# A nanobody against a bacterial sulfotransferase family protein

The target is a sulfotransferase family protein from bacteria.

Target sequence: MSDLGTRPKILALWSAPRSRSTAFFRMMCERGDFQVLHEPFSYLAEFGQVEVDGEQRRTEADVLAAMRTTAGRSPLFFKDTTDERYPGVLADRRFLGEDAAHTFIIRHPAETIASYHAVNPDVRRHQIGFEAQYELFQAAWEATGRTPVVIDGNDLVERPEAVVEAYARATGIPYLEKALSWQPESRKEWRPSERWHSDVSTSSGFTAERRKHDVDVASHPVLGGYLEHHLPFYEKLRAHRLAV

Starting nanobody, numbered sequentially along the chain shown: QVQLVESGGGSVQAGGSLRLSCAASGQTSSLLILGWFRQAPGKEREGVAALLTIAGNPYYADSVKGRFTVSLDNAKNTVYLQMNSLKPEDTALYYCAASSLWFRPWTRPSQYSYWGQGTQVTVSA

In silico complex, binder last:
């Protein structure tokens, strides 16, 4: 990673599914100083190909190469989910340690499991994503010798200015207050979201897709096991979260 | 790889309404922004409205704010432009556009990888 007064050419945000990474993604879209790409590795894993920079890419190595080319023109931000393990990313030591700053967003697994189960009742244990997220965190730490940045998704929603300012300081990007106020309607406007089925909840006030999750994850016969498996990984990540 | 097909254009009196549709087909899952552009005779293609497929935040040109609404139906892979209080100045060929890479400003045609053929909107005085 270049650290002598230069911002990263590639900035990555890695999230277990349902950890409020969409709010952060929206802020990055409003900044104007980053090209933005949504979940290229997760899409590649799901569909066998993903478009990056106008061409279809069919391997993680091809996506990584395309990102480097794209970032050569202007800084690139992407977010992705760790509902899958990405062996090509994990094997690319230069990407882990030099080409990109790797950052992480977390939310308590009891909340993320409940949210994920509500949209996909067939969710499987590994897809909860904290084990793969922690593996990537460790790989980035090993490659750079520095603790990767971790932010708490609930802190982001509750204290967005403080979290984003701390994130900006830690990653070497400018704090751009205007990107936090992308429009009143964008924070609350999609509540009549019957027409908005691309929905991923973007605020704590969102209601049309966000039903009360009546399931008690801890006592659920299957989901309780998911929680038990992922909680230690979450706690290891949380120990490094930015204080706000 | 991605095809965009517009429909819903036509002729209408000033003050009237039209709804344009843009159906997307092919490899649409990675599309991040969907937008509407228009080109009046003798003018450059200009941005009208756009929508991020994630979280649904719309963008509008100042000339159409409050009159036009962009929306997306993910189940049908269709983006809509509801045009109310139409004016003769809105007469143009309207294009749907899409991209998997986002960069501000949303109004640059060169940012969009895929384009429809256009649908004509004519507003009589």
């Amino acid at each position: 990673m270049s650290d002598l007064g230069t911002r990263p050419k590639i900035l990555a945000l890695w999230s277990a599914p349902r950890s409020r990474s969409t709010a952060f993604f929206r802020m990055m879209c409003e900044r104007g100083d980053f090209q933005v790409l949504h979940e290229p590795f997760s899409y590649l894993a799901e569909f066998g190909q993903v478009e990056v920079d106008g061409e279809q890419r069919r391997t993680e190595a091809d996506v990584l190469a395309a990102m480097r080319t794209t970032a050569g023109r202007s800084p690139l931000f992407f977010k992705d989910t760790t509902d899958e393990r990405y062996p090509g990313v994990l094997a690319d030591r230069r990407f882990l340690g030099e080409d990109a700053a790797h950052t992480f967003i977390i939310r308590h697994p009891a909340e993320t499991i409940a949210s994920y189960h509500a949209v996909n009742p067939d969710v499987r244990r590994h897809q909860i994503g904290f084990e793969a997220q922690y593996e990537l965190f460790q790989a980035a730490w090993e490659a750079t010798g520095r603790t990767p940045v971790v932010i708490d998704g609930n802190d982001l929603v509750e204290r967005p200015e403080a979290v984003v300012e701390a994130y900006a300081r830690a990653t070497g990007i400018p704090y751009l207050e205007k990107a936090l106020s992308w429009q009143p309607e964008s924070r609350k406007e999609w509540r009549p979201s019957e027409r908005w089925h691309s929905d991923v909840s973007t605020s704590s006030g969102f209601t049309a897709e966000r039903r009360k999750h009546d399931v008690d994850v801890a006592s659920h016969p299957v989901l309780g096991g998911y929680l038990e498996h992922h909680l230690p990984f979450y706690e290891k990540l949380r120990a490094h979260r930015l204080a706000v | 790889q991605v095809q965009l097909v517009e429909s819903g254009g036509g002729s209408v009196q000033a003050g009237g309404s039209l709804r344009l549709s843009c159906a997307a087909s092919g490899q649409t899952s990675s599309l991040l922004i969907l937008g509407w552009f228009r080109q009046a005779p003798g003018k450059e293609r200009e941005g009208v409205a756009a929508l991020l497929t994630i979280a649904g935040n719309p963008y509008y040109a100042d000339s159409v704010k409050g009159r036009f609404t962009v929306s997306l139906d993910n189940a049908k892979n269709t983006v809509y432009l509801q045009m109310n209080s139409l004016k003769p100045e809105d007469t143009a060929l309207y294009y749907c556009a899409a991209s998997s890479l986002w960069f501000r400003p949303w109004t640059r045609p060169s940012q969009y990888s895929y384009w429809g053929q256009g649908t004509q909107v004519t507003v009589s005085a």

The structures and binding effects described here were all computed; none was measured.

## Where CDR1 and CDR2 meet the target

Taken together, the substitutions in p.Ser29Arg/p.Ile54Gly may well leave the nanobody binding the target far less tightly than the starting design, by prediction. The start therefore remains the running best. In it, Ser29 in CDR1 makes a backbone hydrogen bond to the target's Tyr43 and sits against Phe47, while Ile54 in CDR2 lies against Phe25 and His38. The model finds no reliable placement for the variant, so its new contacts cannot be read. A likely factor is that glycine has no side chain to replace isoleucine's greasy contact, but the arginine arrives at the same time and the two effects cannot be separated.

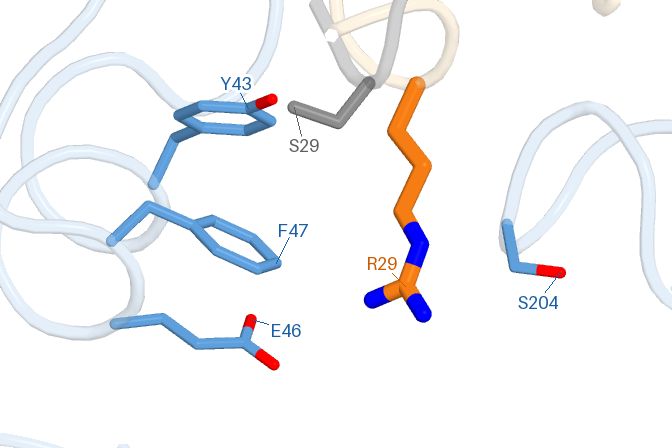
Close-up of p.Ser29Arg, with the old side chain in gray, the new one in orange and target residues, including Tyr43 and Phe47, in blue. Here and below, any dashes link polar atoms that lie close in one sampled model; the discussion ignores those that don't recur across predictions.

## CDR2 and the end of CDR3

Scoring p.Ala55Leu/p.Tyr114Phe suggests better binding to the target, and this candidate becomes the running best. In CDR2, Ala55 touches only the target's Arg26; Leu55 reaches both Phe25 and Arg26. In CDR3, Tyr114 gives up its hydrogen bond to Glu51, and Phe114 rests against Glu51 and Gly54 instead. The predicted pose also shifts, and the binder's Ser30 now hydrogen-bonds to the backbone of Glu51. The larger, greasier leucine probably suits Phe25, though the candidate does not show how much each substitution contributes.

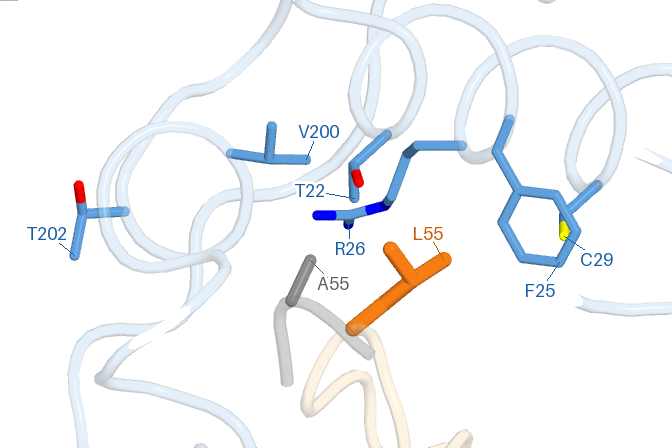
Close-up of p.Ala55Leu beside the target's Phe25, Arg26 and Cys29.

The next candidate is p.Leu52Asn/p.Thr53Ser/p.Asn57Thr, all in CDR2. The verdict is a predicted improved binder, and all three substitutions are carried forward. Leu52 had no steady partner on the target, and Asn52 only grazes Phe25 and Cys29. Thr53 loses a backbone hydrogen bond to Ser193 when it becomes serine. Thr57 keeps the hydrogen bond to Arg26 that Asn57 made, but not the broader contact. Around them, the binder's Leu32 gains His38, Ile54 gains Phe25 and Leu55 gains Cys29, while Leu51 lets go of Trp190 and Leu101 of Gln35. The gain may come from these fuller contacts by neighboring greasy side chains more than from the new residues themselves. Which of the three matters most is unknown.

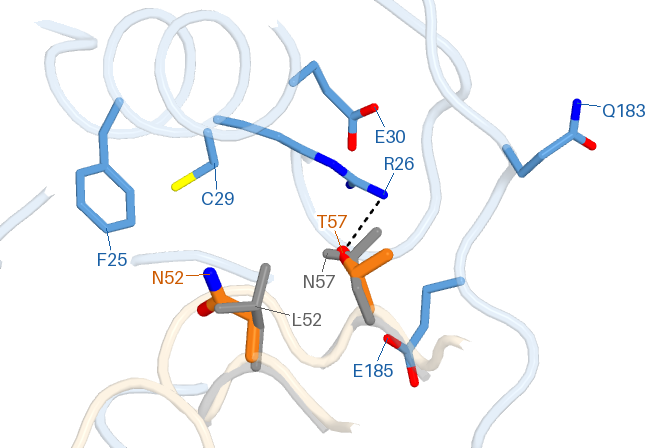
Close-up of p.Leu52Asn and p.Asn57Thr near the target's Phe25, Arg26 and Cys29.

## Leu32 and its CDR1 neighbor

The p.Leu32Lys/p.Phe114Tyr mutant should bind the target far less avidly than the running best, according to the prediction, so neither substitution is kept. Leu32, in CDR1, nestles against the target's Phe25, Val36 and His38. Phe114, in CDR3, covers Glu51 and Gly54. No trustworthy pose emerges for the variant. The probable trouble is lysine's positive charge, which is costly to bury in a largely greasy setting. Since position 114 also returns to its original tyrosine, the blame cannot be assigned with certainty.

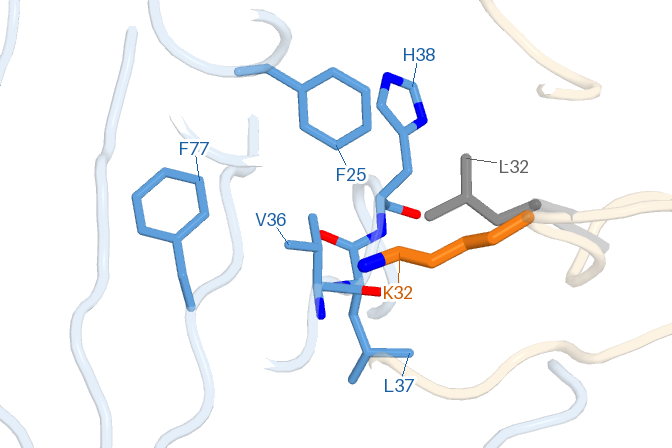
Close-up of p.Leu32Lys, laid onto the earlier design's pose, near the target's Phe25, Val36 and His38.

Taken alone, the p.Ser29Phe variant may well bind the target about as tightly as the running best, by prediction. With no gain to bank, Ser29 stays. The serine sits against the target's Phe47; the phenylalanine touches both Tyr43 and Phe47. That is more aromatic contact on paper, and the contacts alone do not explain why it brings no predicted benefit. This part of CDR1 appears to tolerate a large aromatic residue without rewarding it.

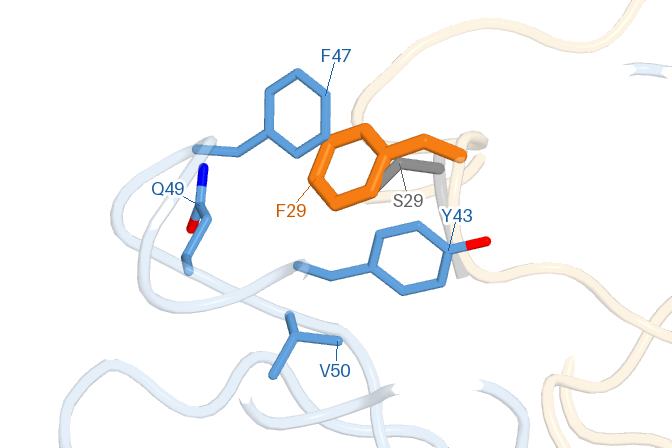
Close-up of p.Ser29Phe beside the target's Tyr43 and Phe47.

Scoring p.Leu32Arg/p.Ser100Asn suggests much poorer binding to the target, and the running best is unchanged. Leu32 is again the greasy contact with Phe25, Val36 and His38. Ser100, in CDR3, hydrogen-bonds to the target's Glu51 and to the backbone of Asp53. The variant has no dependable modelled pose to compare. Arginine, like lysine, would bring a charge to a mostly nonpolar spot, which is a plausible cause. The change from serine to the bulkier asparagine may also contribute.

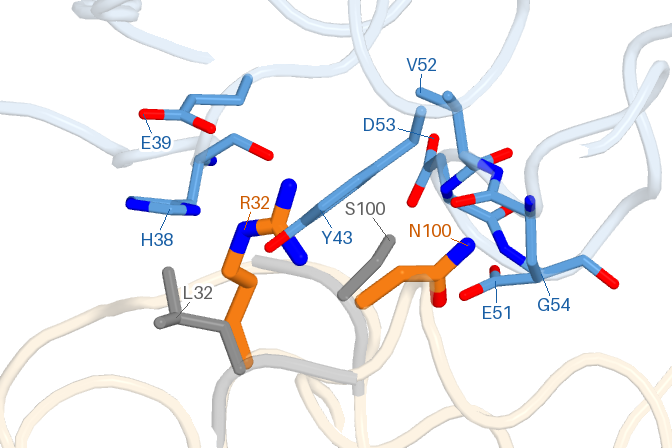
Close-up of p.Leu32Arg and p.Ser100Asn, laid onto the earlier design's pose, near the target's His38, Glu51 and Asp53.

## Trp102 in CDR3

The next candidate carries a single substitution, p.Trp102Phe. The verdict is a severely impaired binder, as predicted, and tryptophan stays. Trp102 hydrogen-bonds to the backbone of the target's Cys29, rests against Cys29 and Val36, and pairs backbone to backbone with Val36. Phe102 keeps the pairing and the contact with Val36 but loses everything at Cys29. Ser100 picks up a hydrogen bond to the backbone of Glu51, which evidently does not compensate in the prediction. Phenylalanine is smaller, and its side chain cannot form a conventional hydrogen bond, so the lost Cys29 contacts are the likely reason. Because nothing else changes, this result belongs to position 102 alone.

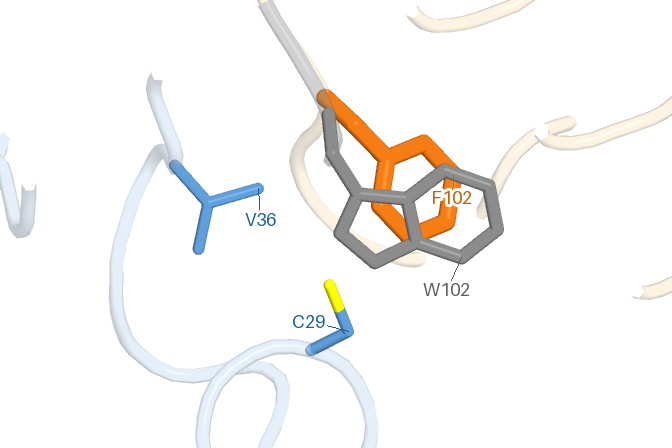
Close-up of p.Trp102Phe beside the target's Cys29 and Val36.

## The greasy face of CDR2

The p.Asn52Ser/p.Leu55Asn/p.Ser113Tyr mutant should bind the target far less avidly than the running best, the prediction says, and it is set aside. Before the change, Leu55 covers the target's Phe25, Arg26 and Cys29. Asn52 only skims Phe25 and Cys29, and Ser113 in CDR3 skims Asp53 and Gly54. The new arrangement cannot be modelled with confidence. Replacing leucine with polar asparagine probably weakens the contact with Phe25, but the added bulk of Tyr113 could matter too.

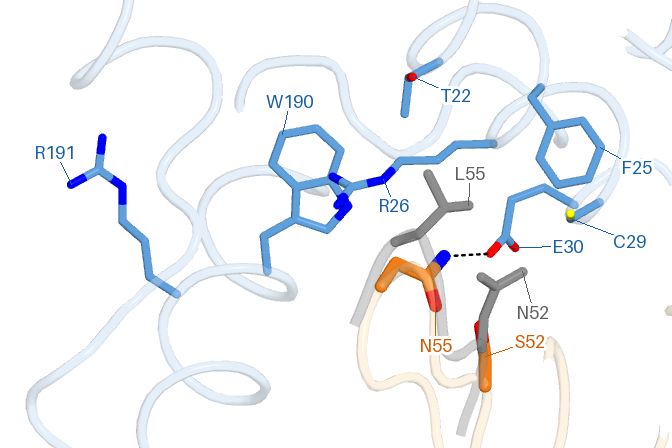
Close-up of p.Asn52Ser and p.Leu55Asn near the target's Phe25, Arg26 and Cys29.

Taken together, the substitutions in p.Ile54Ser/p.Ser100Asn may well make the nanobody bind far less tightly than the running best, again by prediction. Both original residues stay. Ile54 sits against the target's Phe25 and His38, while Ser100 holds its hydrogen bonds to Glu51 and the backbone of Asp53. No reliable pose is available for the variant. Serine is smaller and more polar than isoleucine, so a poorer fit against Phe25 is a reasonable inference, with the asparagine as a second possible cause.

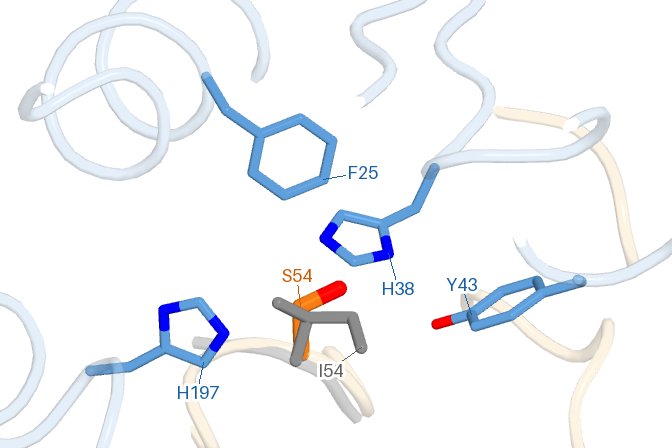
Close-up of p.Ile54Ser, laid onto the earlier design's pose, near the target's Phe25 and His38.

## CDR1 and the edge of CDR2

Scoring p.Ser30His/p.Ser53Asn/p.Tyr59Ala suggests poorer binding to the target, so the running best stands. His30 keeps Ser30's contact with the target's Tyr43 and its hydrogen bond to the backbone of Glu51, then adds Val50 and a hydrogen bond to Glu51 itself. Asn53 just brushes Trp196, where Ser53 had no steady partner. Ala59 loses the hydrogen bond that Tyr59 made to Glu30, as it must without a polar side chain. The pose moves as well, and Ser29 leaves Phe47. The lost bond at position 59 is one candidate explanation, but three substitutions and a shifted pose leave the question open.

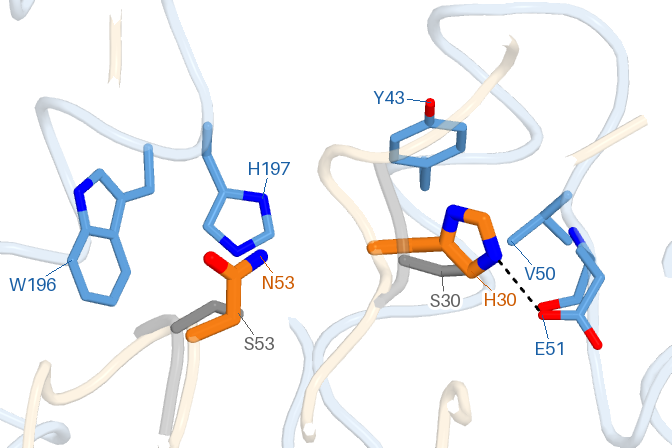
Close-up of p.Ser30His and p.Ser53Asn near the target's Tyr43, Glu51 and Trp196.

The next candidate changes one CDR1 residue, p.Ile33Leu. The verdict is an improved binder, by prediction, and Leu33 joins the running best. Neither Ile33 nor Leu33 has a steady contact with the target, and the one recorded change is a loss: Tyr59 no longer hydrogen-bonds to Glu30. The contacts therefore do not explain the gain. The two side chains are equally greasy but differently shaped, so an effect within the binder itself is possible, though unproven. The result also suggests that the bond between Tyr59 and Glu30 is not essential.

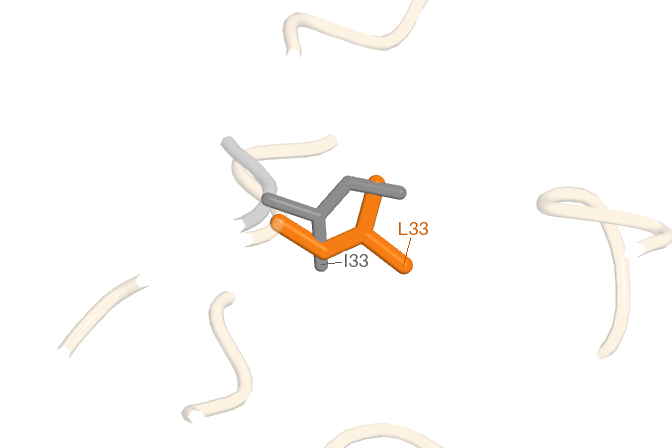
Close-up of p.Ile33Leu, with no target residue close enough to be drawn.

The p.Ser30Phe/p.Ser53Asp mutant should bind the target far less avidly than the running best, on the model's prediction, and neither substitution is adopted. Phe30 spreads across the target's Tyr43, Phe47, Gln49, Val50 and Glu51, but it cannot make Ser30's side-chain hydrogen bond to the backbone of Glu51. Asp53 loses the light touch on Trp196. Elsewhere, Gln27 leaves Gln56 and Leu101 leaves Asp53. The missing hydrogen bond may contribute, yet the paired substitutions keep the cause uncertain. More contact is clearly not the same as better predicted binding.

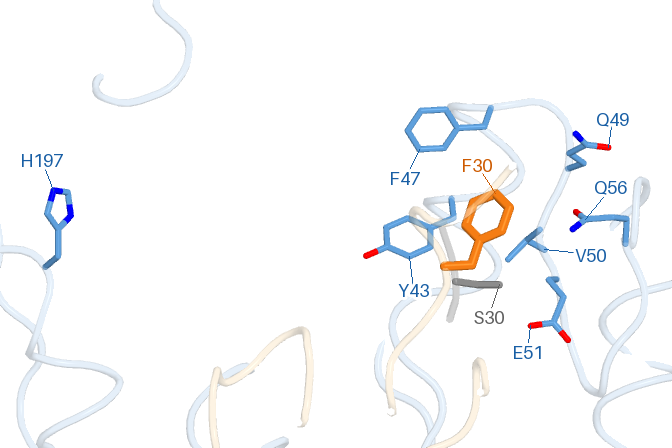
Close-up of p.Ser30Phe near the target's Tyr43, Phe47 and Glu51.

Taken alone, the p.Ser53Glu variant may well bind the target less tightly than the running best, by prediction, and Ser53 is retained. Serine lightly touches Trp196; glutamate finds no steady partner. Tyr59 regains its hydrogen bond to Glu30, but the predicted binding still falls. A charged side chain pays a price for leaving water, and here no target contact appears to repay it.

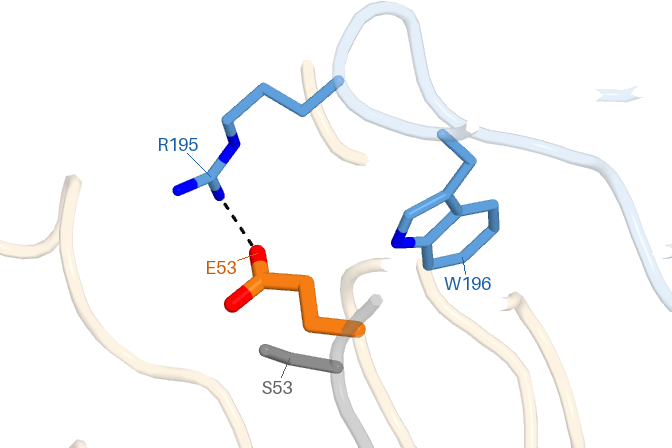
Close-up of p.Ser53Glu near the target's Arg195 and Trp196.

## Across all three loops

Scoring p.Leu31Lys/p.Leu55Trp/p.Arg104Val suggests much poorer binding to the target, so the running best is kept. Leu31 in CDR1 makes only slight contact with Glu51. Leu55 covers Phe25, Arg26 and Cys29, and Arg104 in CDR3 forms a salt bridge with Glu30 while resting against Gly32. The variant's pose cannot be trusted. Valine carries no charge, so it cannot form that salt bridge, which is a likely part of the loss. The bulk of Trp55 and the new charge at position 31 remain possible contributors.

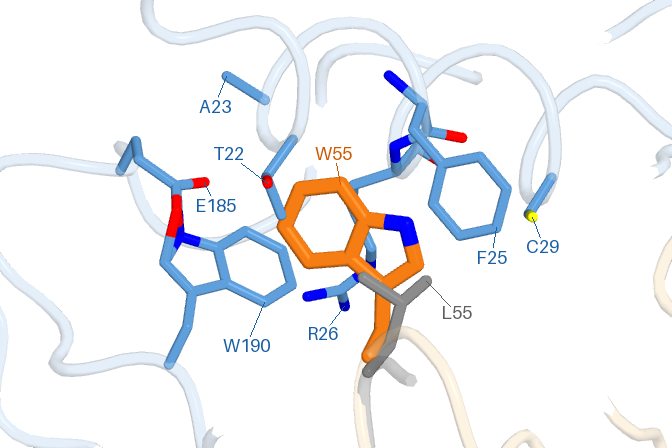
Close-up of p.Leu55Trp, laid onto the earlier design's pose, near the target's Phe25, Arg26 and Cys29.

The overall best is thus the design that gained Leu33, carrying p.Ile33Leu/p.Leu52Asn/p.Thr53Ser/p.Ala55Leu/p.Asn57Thr/p.Tyr114Phe relative to the start. It is predicted to bind far better than the starting nanobody.

Final design: QVQLVESGGGSVQAGGSLRLSCAASGQTSSLLLLGWFRQAPGKEREGVAALNSILGTPYYADSVKGRFTVSLDNAKNTVYLQMNSLKPEDTALYYCAASSLWFRPWTRPSQYSFWGQGTQVTVSA

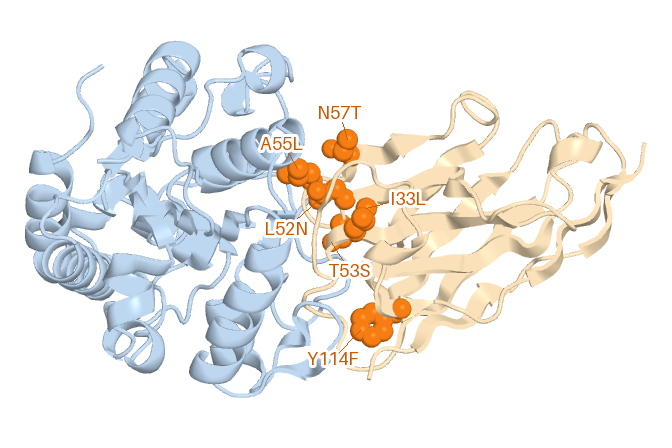
The whole final complex, with the target in pale blue, the binder in pale orange and the side chains that differ from the start as orange spheres.

## What this target wants from a binder

The predictions favor a greasy patch facing the target's Phe25. Binder positions 32, 54 and 55 supply it with leucine, isoleucine and leucine. Charge at 32, glycine or serine at 54, and asparagine or tryptophan at 55 all appear in much weaker candidates, though always alongside other substitutions.

The clearest single lesson is to keep tryptophan at 102, where it serves both Cys29 and Val36. Nearby, Arg104 suits the acidic Glu30, and Ser100 suits Glu51 and the backbone of Asp53; replacements at both were tested only in combination. Phenylalanine at 114 belongs to an improved pair, so its own share is unknown.

At the edge, a small uncharged serine is favored at 53, and glutamate is disfavored even alone. Ser30 also looks worth keeping, with less certainty, while position 29 accepts serine or phenylalanine equally. Leucine at 33 helps for reasons the contacts do not reveal. Overall, the predictions favor matching greasy side chains to the Phe25 patch, reserving charge for a clear partner, and not judging a substitution by how much surface it touches.